The target is a DUF2237 family protein from Acinetobacter wanghuae.

Target sequence: MSIHPDPNLNRLNVLDEPLASCCFDPITGYFRNGFCHTAPSDIGQHTVCAQMTSEFLNYSQKVGNDLITPVPEVGFVGLQPGDFWCICVTRWVDAYEAGFAPPIKLQACHKAVLAYVPMHVLEEYAV

Starting binder: RRRRRNRTPREQRRFDRLLRALRELMRRHPRFAIFGYLSDEEMEEYFENPDDLEQYYRDFARQVL

A model of the two together, with the target as the first chain:
């Protein structure tokens, strides 16, 4: 199984432009390479580059998506409001439906997000 | 019939630490915690050595974090 992202699968963002990096500090992405790249092994589809808010982080922790508590064994330092992170697309959708969706960096959201969220909704959350 | 004592004491301590860490992460992220129903003994049988358990733990963390 390749540990490197497929460049063809991961070429484009939701704007049909080259996929931009999401964040290197904290370093994010399913491959921990700073990009919201995905692969068939990425069951969660970590394709949304979201800017953490207190509201989203607290909601997420409550619903079993704890992005606050550090997991030192794998180098996860826990997220703070303002951090960018590649999150699971269905977690973003759940938060949107609950009224807690965080803003997103459109240029860093993988084109695959459009299978779940129409562009006009993504644009409302663009930072 | 396989027993936990097939491991050295150091290997067993490492396995126990990894299993505790994995269970805590599964508790915080139940959506993908498909092995959450297994007993410690069943986990010992499924993951014969600590390296396999560690790989699973890192893969699980990759999916939920």
């Amino acid at each position: 199984m390749s540990i490197h992202p497929d460049p063809n699968l991961n070429r484009l963002n939701v704007l049909d432009e080259p996929l931009a990096s999401c964040c290197f500090d904290p370093i994010t992405g399913y491959f921990r390479n700073g990009f919201c790249h995905t692969a068939p092994s990425d069951i969660g589809q970590h394709t949304v580059c979201a800017q953490m808010t207190s509201e989203f982080l607290n909601y997420s922790q409550k619903v079993g998506n704890d992005l606050i508590t550090p997991v030192p064994e794998v180098g996860f330092v826990g997220l703070q409001p303002g951090d960018f992170w590649c999150i699971c697309v269905t977690r973003w959708v759940d938060a949107y439906e609950a009224g807690f969706a965080p803003p997103i960096k459109l240029q860093a959201c993988h084109k695959a997000v459009l299978a779940y969220v129409p562009m006009h909704v993504l644009e409302e959350y663009a930072v | 019939r396989r027993r936990r004592r097939n491991r050295t004491p150091r290997e067993q301590r490492r396995f126990d630490r990894l299993l505790r860490a994995l269970r805590e992460l599964m508790r915080r992220h139940p959506r993908f915690a498909i092995f959450g129903y297994l007993s410690d003994e069943e986990m010992e049988e499924y993951f014969e050595n600590p390296d396999d358990l560690e790989q699973y733990y890192r893969d699980f963390a990759r999916q939920v974090l």

All structures and binding effects here are model predictions, so experiments might show otherwise.

## Mutant 1

Problem: Binder Arg10 has no steady target contact, while Tyr57 rests against target Glu73 and Val74. What do R10A and Y57F do?

Solution: They are predicted to boost binding, making this mutant the current lead. Ala10 stays uninvolved, but Phe57 also reaches target Val71. Losing the hydroxyl probably suits these greasy valines.

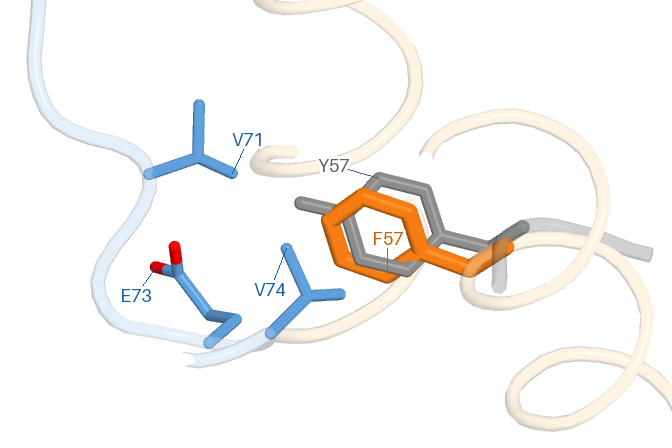
Y57F beside target Val71, Glu73 and Val74, with old side chains gray, new ones orange and target residues blue. Each close-up shows one of several predicted models, with close polar atoms joined by dashes; a bond that most other predictions lack is treated as absent in the text.

## Mutant 2

Problem: Binder Arg62 meets target Met1 and Tyr30, Gln63 hydrogen-bonds to target Tyr30, Ser41, Ile43 and His46, and binder Leu65 lies against target Val71 and Phe76. What follows from R62Q, Q63K and L65A?

Solution: Predicted affinity is far lower, with no reliable pose. Disturbing polar and hydrophobic anchors together may be too much.

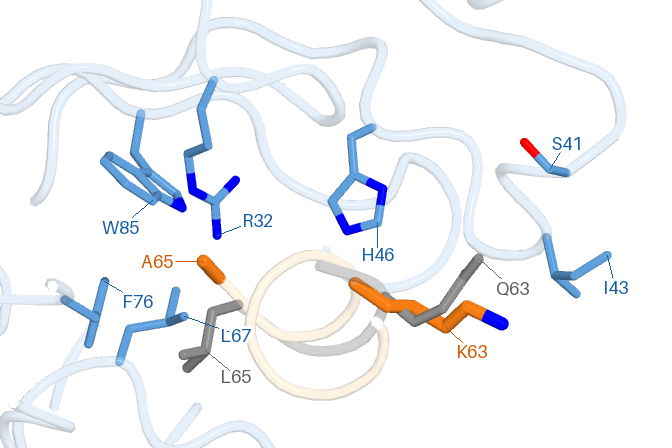
Q63K and L65A, overlaid on the earlier pose, near target Ile43, His46 and Phe76.

## Mutant 3

Problem: Binder Leu25 grazes target Val71, while His29 and Arg58 hydrogen-bond to the target backbone at Asp66 and Glu73, respectively. How do L25Y, H29L and R58I fare?

Solution: They are predicted to destabilize the complex greatly, leaving its arrangement uncertain. Leucine's inability to supply His29's hydrogen bond may contribute.

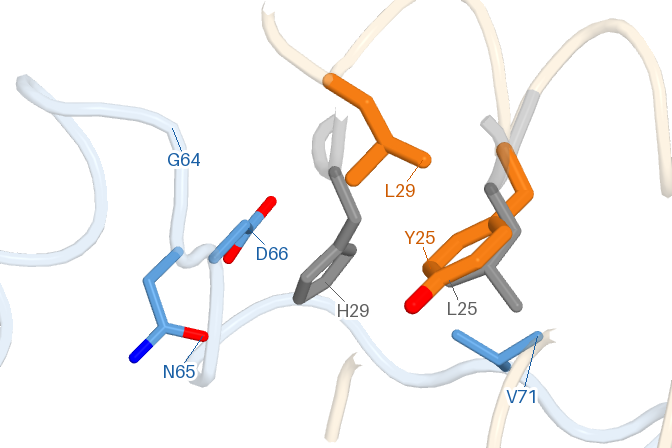
H29L and L25Y near target Asn65, Asp66 and Val71.

## Mutant 4

Problem: Binder Ala21, Leu25 and Phe57 face the target's Val71–Val74 stretch. What happens with A21L, L25F and F57L?

Solution: The predicted effect is strongly negative, and no convincing pose emerges. All remain hydrophobic, so shape may be the difficulty.

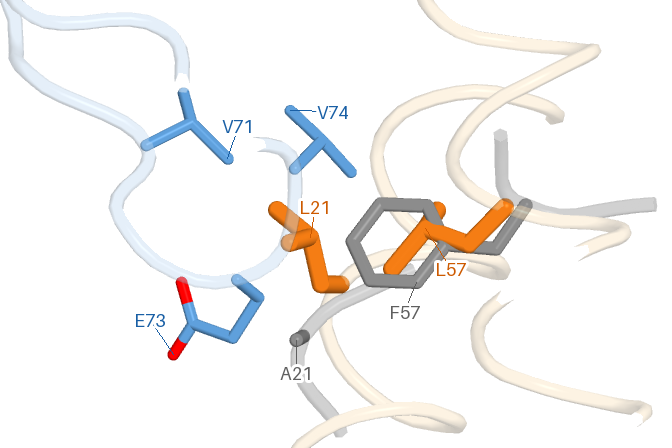
F57L and A21L beside target Val71, Glu73 and Val74.

## Mutant 5

Problem: Binder Phe32 touches target Ile43, Asn49 has no steady partner, and Arg58 bonds to the backbone of target Glu73. What about F32H, N49T and R58L?

Solution: Predicted affinity is higher, and this becomes the current lead. His32 brushes target Arg91, Thr49 stays uninvolved, and Leu58 settles against target Val74. That nonpolar contact plausibly outweighs the lost hydrogen bond, though no replacement is tested alone.

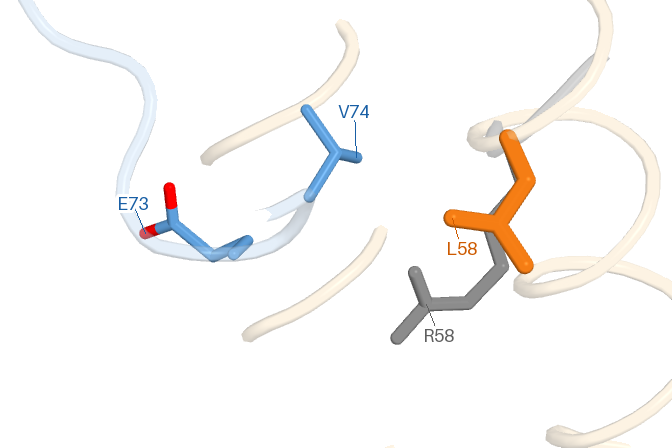
R58L beside target Glu73 and Val74.

## Mutant 6

Problem: Binder Arg28 lies against target Asp66 and Thr69, Asp59 lacks a steady partner, and Gln63 bonds to target Tyr30 and the Ser41 loop. What do R28Y, D59I and Q63M bring?

Solution: They are predicted to diminish binding sharply. Ile59 gains target Met1, but Tyr28 loses Thr69 and Met63 only skims the target, suggesting a poor fit at both positions.

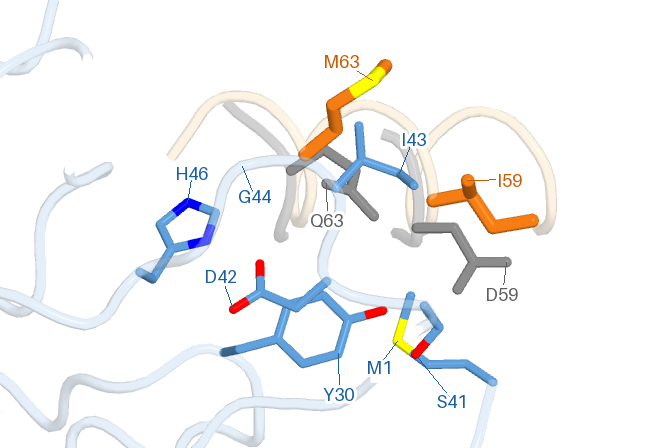
Q63M and D59I near target Met1, Tyr30 and Ile43.

## Mutant 7

Problem: Binder Arg31 pairs with target Asp94 near target Arg91, Phe57 covers the target's valines, and Gln63 bonds to its Ser41 loop. How do R31Q, F57Y and Q63F perform?

Solution: Predicted affinity falls steeply, with no dependable pose. The starting binder accommodates Tyr57, so suspicion falls more on the lost salt bridge or bulky Phe63.

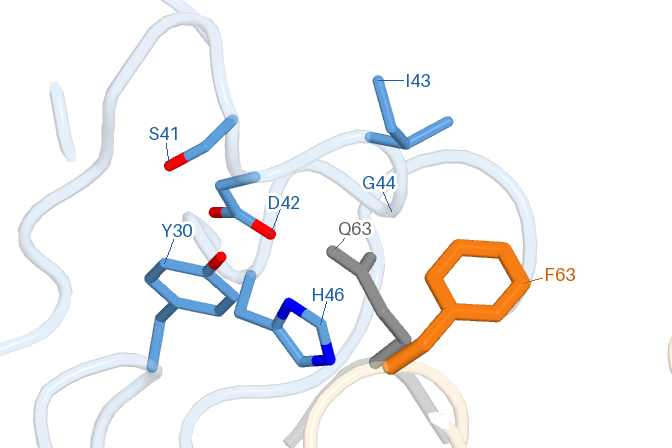
Q63F among target Tyr30, Ser41, Ile43 and His46.

## Mutant 8

Problem: Binder Leu25 grazes target Val71, and Gln63 bonds to target Tyr30, Ser41, Ile43 and His46. What comes of L25F and Q63L?

Solution: Predicted binding is about unchanged, so the current lead stays. Phe25 presses on Val71, while Leu63 keeps the Ile43 packing and its backbone bond to His46. Glutamine's side-chain hydrogen bonds thus appear dispensable here, perhaps offset by nonpolar contact.

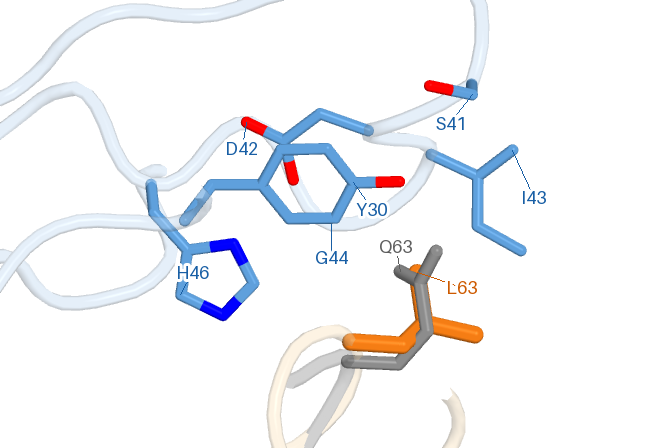
Q63L among target Tyr30, Ile43 and His46.

## Mutant 9

Problem: Binder Ala21 touches target Glu73, Arg28 meets target Asp66 and Thr69, and binder Phe57 spans the target's valines. What results from A21N, R28K and F57M?

Solution: The mutant is predicted to destabilize the complex severely and has no trustworthy pose. Keeping position 28 positive and position 57 hydrophobic is apparently not enough.

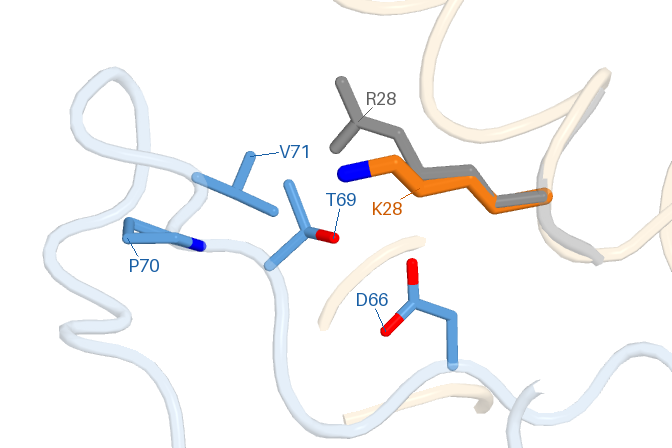
R28K, overlaid on the earlier pose, near target Asp66 and Thr69.

## Mutant 10

Problem: Binder His29 contacts target Asn65 and Asp66, and Leu65 nestles against target Val71 and Phe76. What do H29N and L65I change?

Solution: The predicted effect is strongly negative, with the pose unresolved. Shorter asparagine may not reach Asp66, or isoleucine's branching may fit badly.

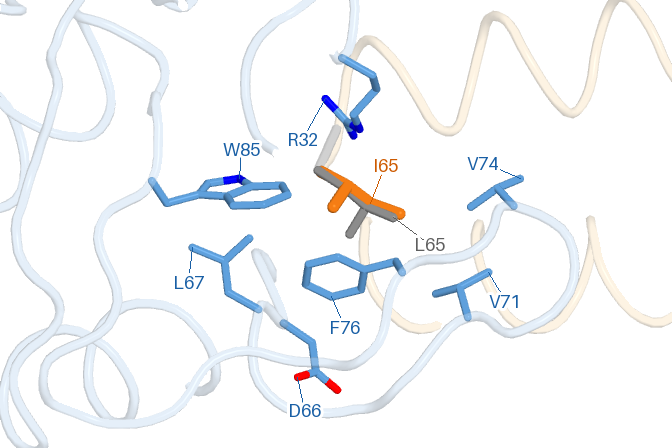
L65I near target Val71, Phe76 and Trp85.

## Mutant 11

Problem: Binder Ala21 touches target Glu73, while Ala33 has no steady contact. What is the effect of A21V and A33V?

Solution: Predicted affinity holds level, and neither is kept. Val21 retains Glu73 and Val33 gains nothing, while binder Phe57 and Leu58 each lose a valine contact. The added bulk seems merely tolerated.

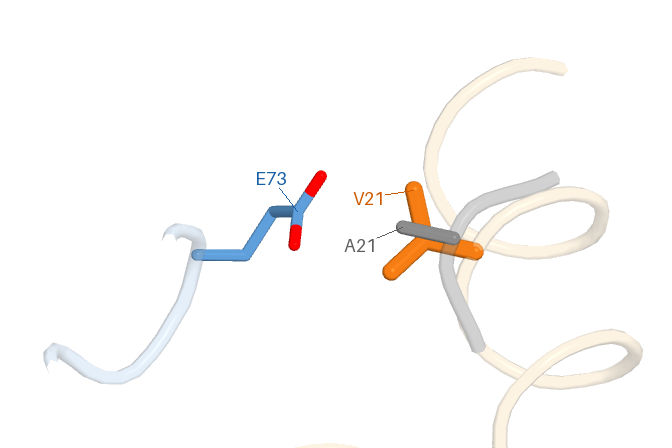
A21V beside target Glu73.

## Mutant 12

Problem: Binder Arg28 reaches target Asp66 and Thr69, and Gln63 reaches target Tyr30 and the Ser41 loop. How do R28A and Q63N fare?

Solution: They are predicted to diminish binding greatly. Ala28 keeps only Asp66, and Asn63 only a bond to target Ile43's backbone. Both are probably too short.

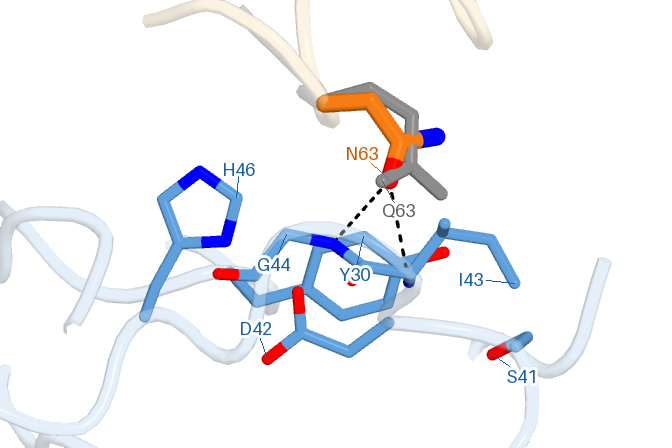
Q63N near target Tyr30, Ser41 and Ile43.

## Mutant 13

Problem: Binder Arg31 pairs with target Asp94, Phe57 covers the target's valines, and Gln63 bonds to its Ser41 loop. What follows from R31H, F57W and Q63M?

Solution: Predicted affinity is much lower. His31 loses the salt bridge, Trp57 misses target Val71, and Met63 again makes only glancing contact. These losses likely add up.

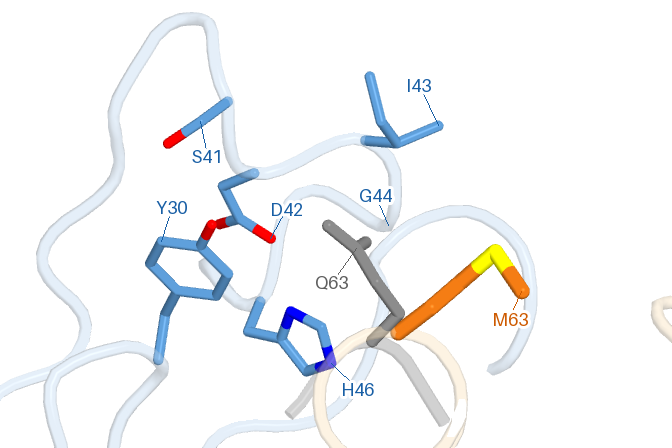
Q63M near target Tyr30, Ile43 and His46.

## Mutant 14

Problem: Binder Arg28 lies against target Asp66 and Thr69, and Val64 brushes target Asn65 and Leu67. What happens with R28M and V64S?

Solution: The predicted effect is heavily negative. Met28 adds target Val71 and Ser64 keeps the light contacts, but binder Phe57 and Leu58 each lose a valine. Mutant 11 tolerates those losses, so removing the positive charge near Asp66 may matter more.

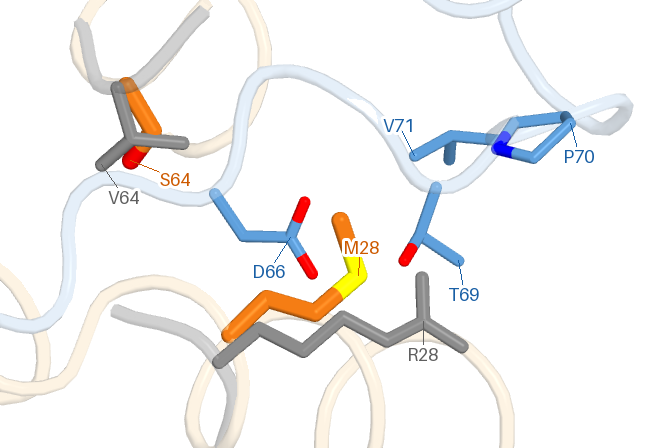
R28M and V64S, with target Asp66, Thr69 and Val71.

## Mutant 15

Problem: Binder Glu24 has no steady partner, Arg31 pairs with target Asp94 but sits near positive Arg91, and binder Val64 brushes target Asn65 and Leu67. What do E24A, R31D and V64A do?

Solution: They are predicted to stabilize the complex, giving a new current lead. Asp31 forms a salt bridge with Arg91, binder Arg28 regains one with target Asp66, and the alanines add no contacts. Turning repulsion into attraction is the likeliest explanation.

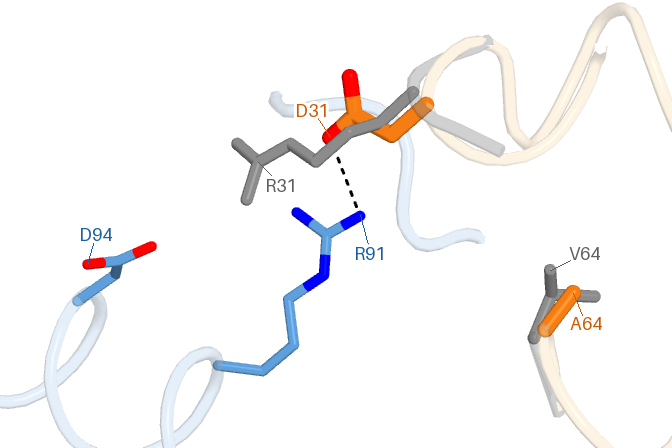
R31D and V64A, with target Arg91 and Asp94.

## Mutant 16

Problem: Binder Asp31 pairs with target Arg91, while Phe57 and Leu65 share target Val71. What about D31E, F57W and L65F?

Solution: Predicted affinity drops sharply, and no credible pose remains. Every side chain grows, so crowding is possible.

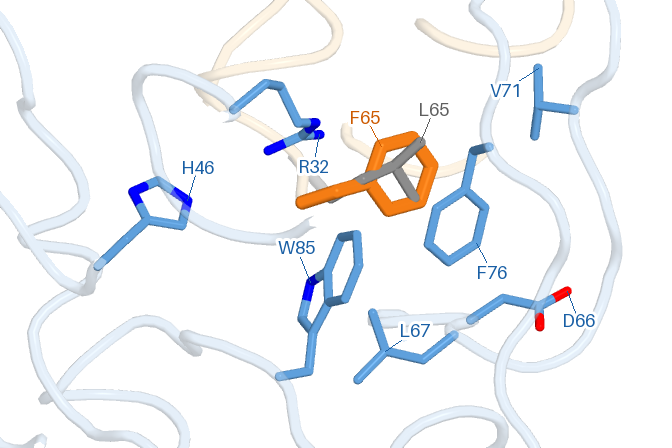
L65F near target Leu67, Val71 and Phe76.

## Mutant 17

Problem: Binder Leu25 now rests on target Val71, and Glu54 has no steady contact. How do L25F and E54K perform?

Solution: The predicted effect is neutral, so the current lead stands. Phe25 keeps Val71 and Lys54 only grazes target Glu73, apparently adding little.

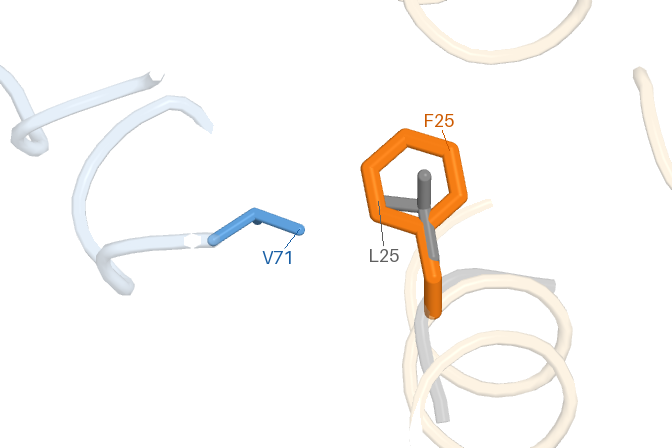
L25F beside target Val71.

## Mutant 18

Problem: Binder His29 meets target Asn65 and Asp66, Arg62 meets target Met1 and Tyr30, and binder Leu65 meets target Val71 and Phe76. What do H29Q, R62L and L65F bring?

Solution: They are predicted to diminish binding. Gln29 adds a hydrogen bond to Asn65, Leu62 trades Met1 for target Arg32, and Phe65 adds target Leu67. These contacts do not explain the decline.

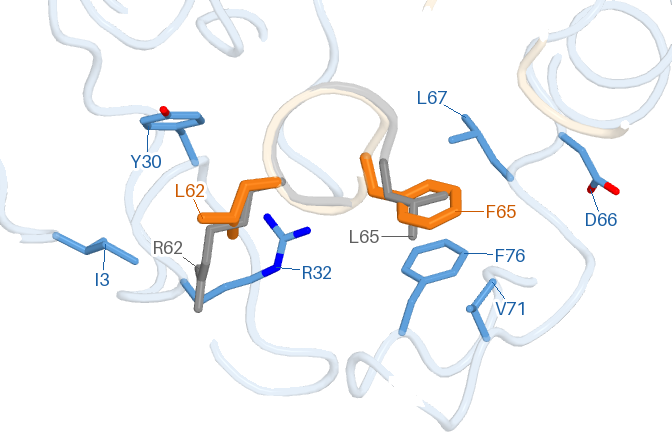
L65F and R62L near target Tyr30, Arg32, Leu67 and Phe76.

## Mutant 19

Problem: Binder Leu25 touches target Val71, Asp31 pairs with target Arg91, and binder Asp52 has no steady partner. What results from L25F, D31R and D52E?

Solution: Predicted affinity is far lower. Phe25 keeps Val71, Glu52 stays uninvolved, and Arg31 regains target Asp94 but again crowds Arg91 with like charge. Since mutants 8 and 17 tolerate Phe25, the charge reversal is probably responsible.

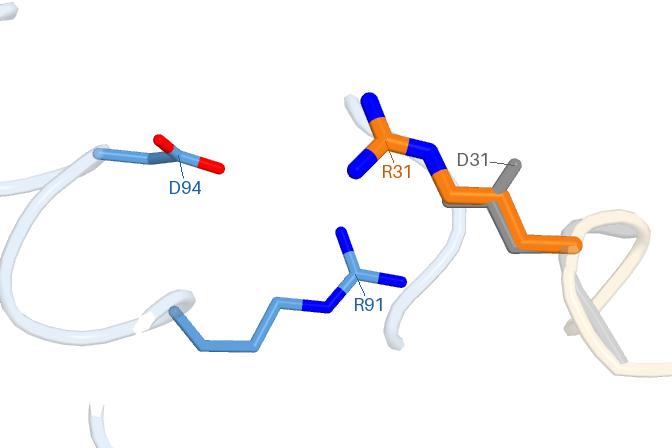
D31R near target Arg91 and Asp94.

## What the predictions favor

The best design overall is mutant 15, which carries R10A, E24A, R31D, F32H, N49T, Y57F, R58L and V64A. Its modelled interface is confident, and its predicted binding is far better than the starting binder's.

Final binder: RRRRRNRTPAEQRRFDRLLRALRALMRRHPDHAIFGYLSDEEMEEYFETPDDLEQYFLDFARQAL

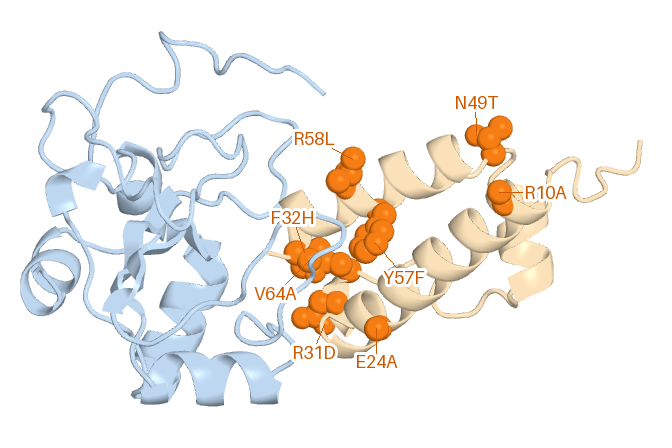
The final complex, with the target pale blue, the binder pale orange and changed side chains as orange spheres.

The predictions favor hydrophobic cover for target Val71, Val74 and Phe76, supplied by binder Phe57, Leu58, Ala61 and Leu65, with leucine or phenylalanine at 25. They also favor matched charges: binder Asp31 opposite target Arg91, and binder Arg28 opposite target Asp66. Binder His29 bonds to that aspartate's backbone, and binder Arg62 rests on target Met1 and Tyr30. Binder position 63 suits glutamine, bonding to target Tyr30 and the Ser41 loop, although leucine is tolerated alongside Phe25.

The predictions argue against a positive charge at binder position 31, methionine or asparagine at 63, and replacing Arg28, His29, Phe57 or Leu65. Because replacements always come in groups, each of these preferences remains an inference.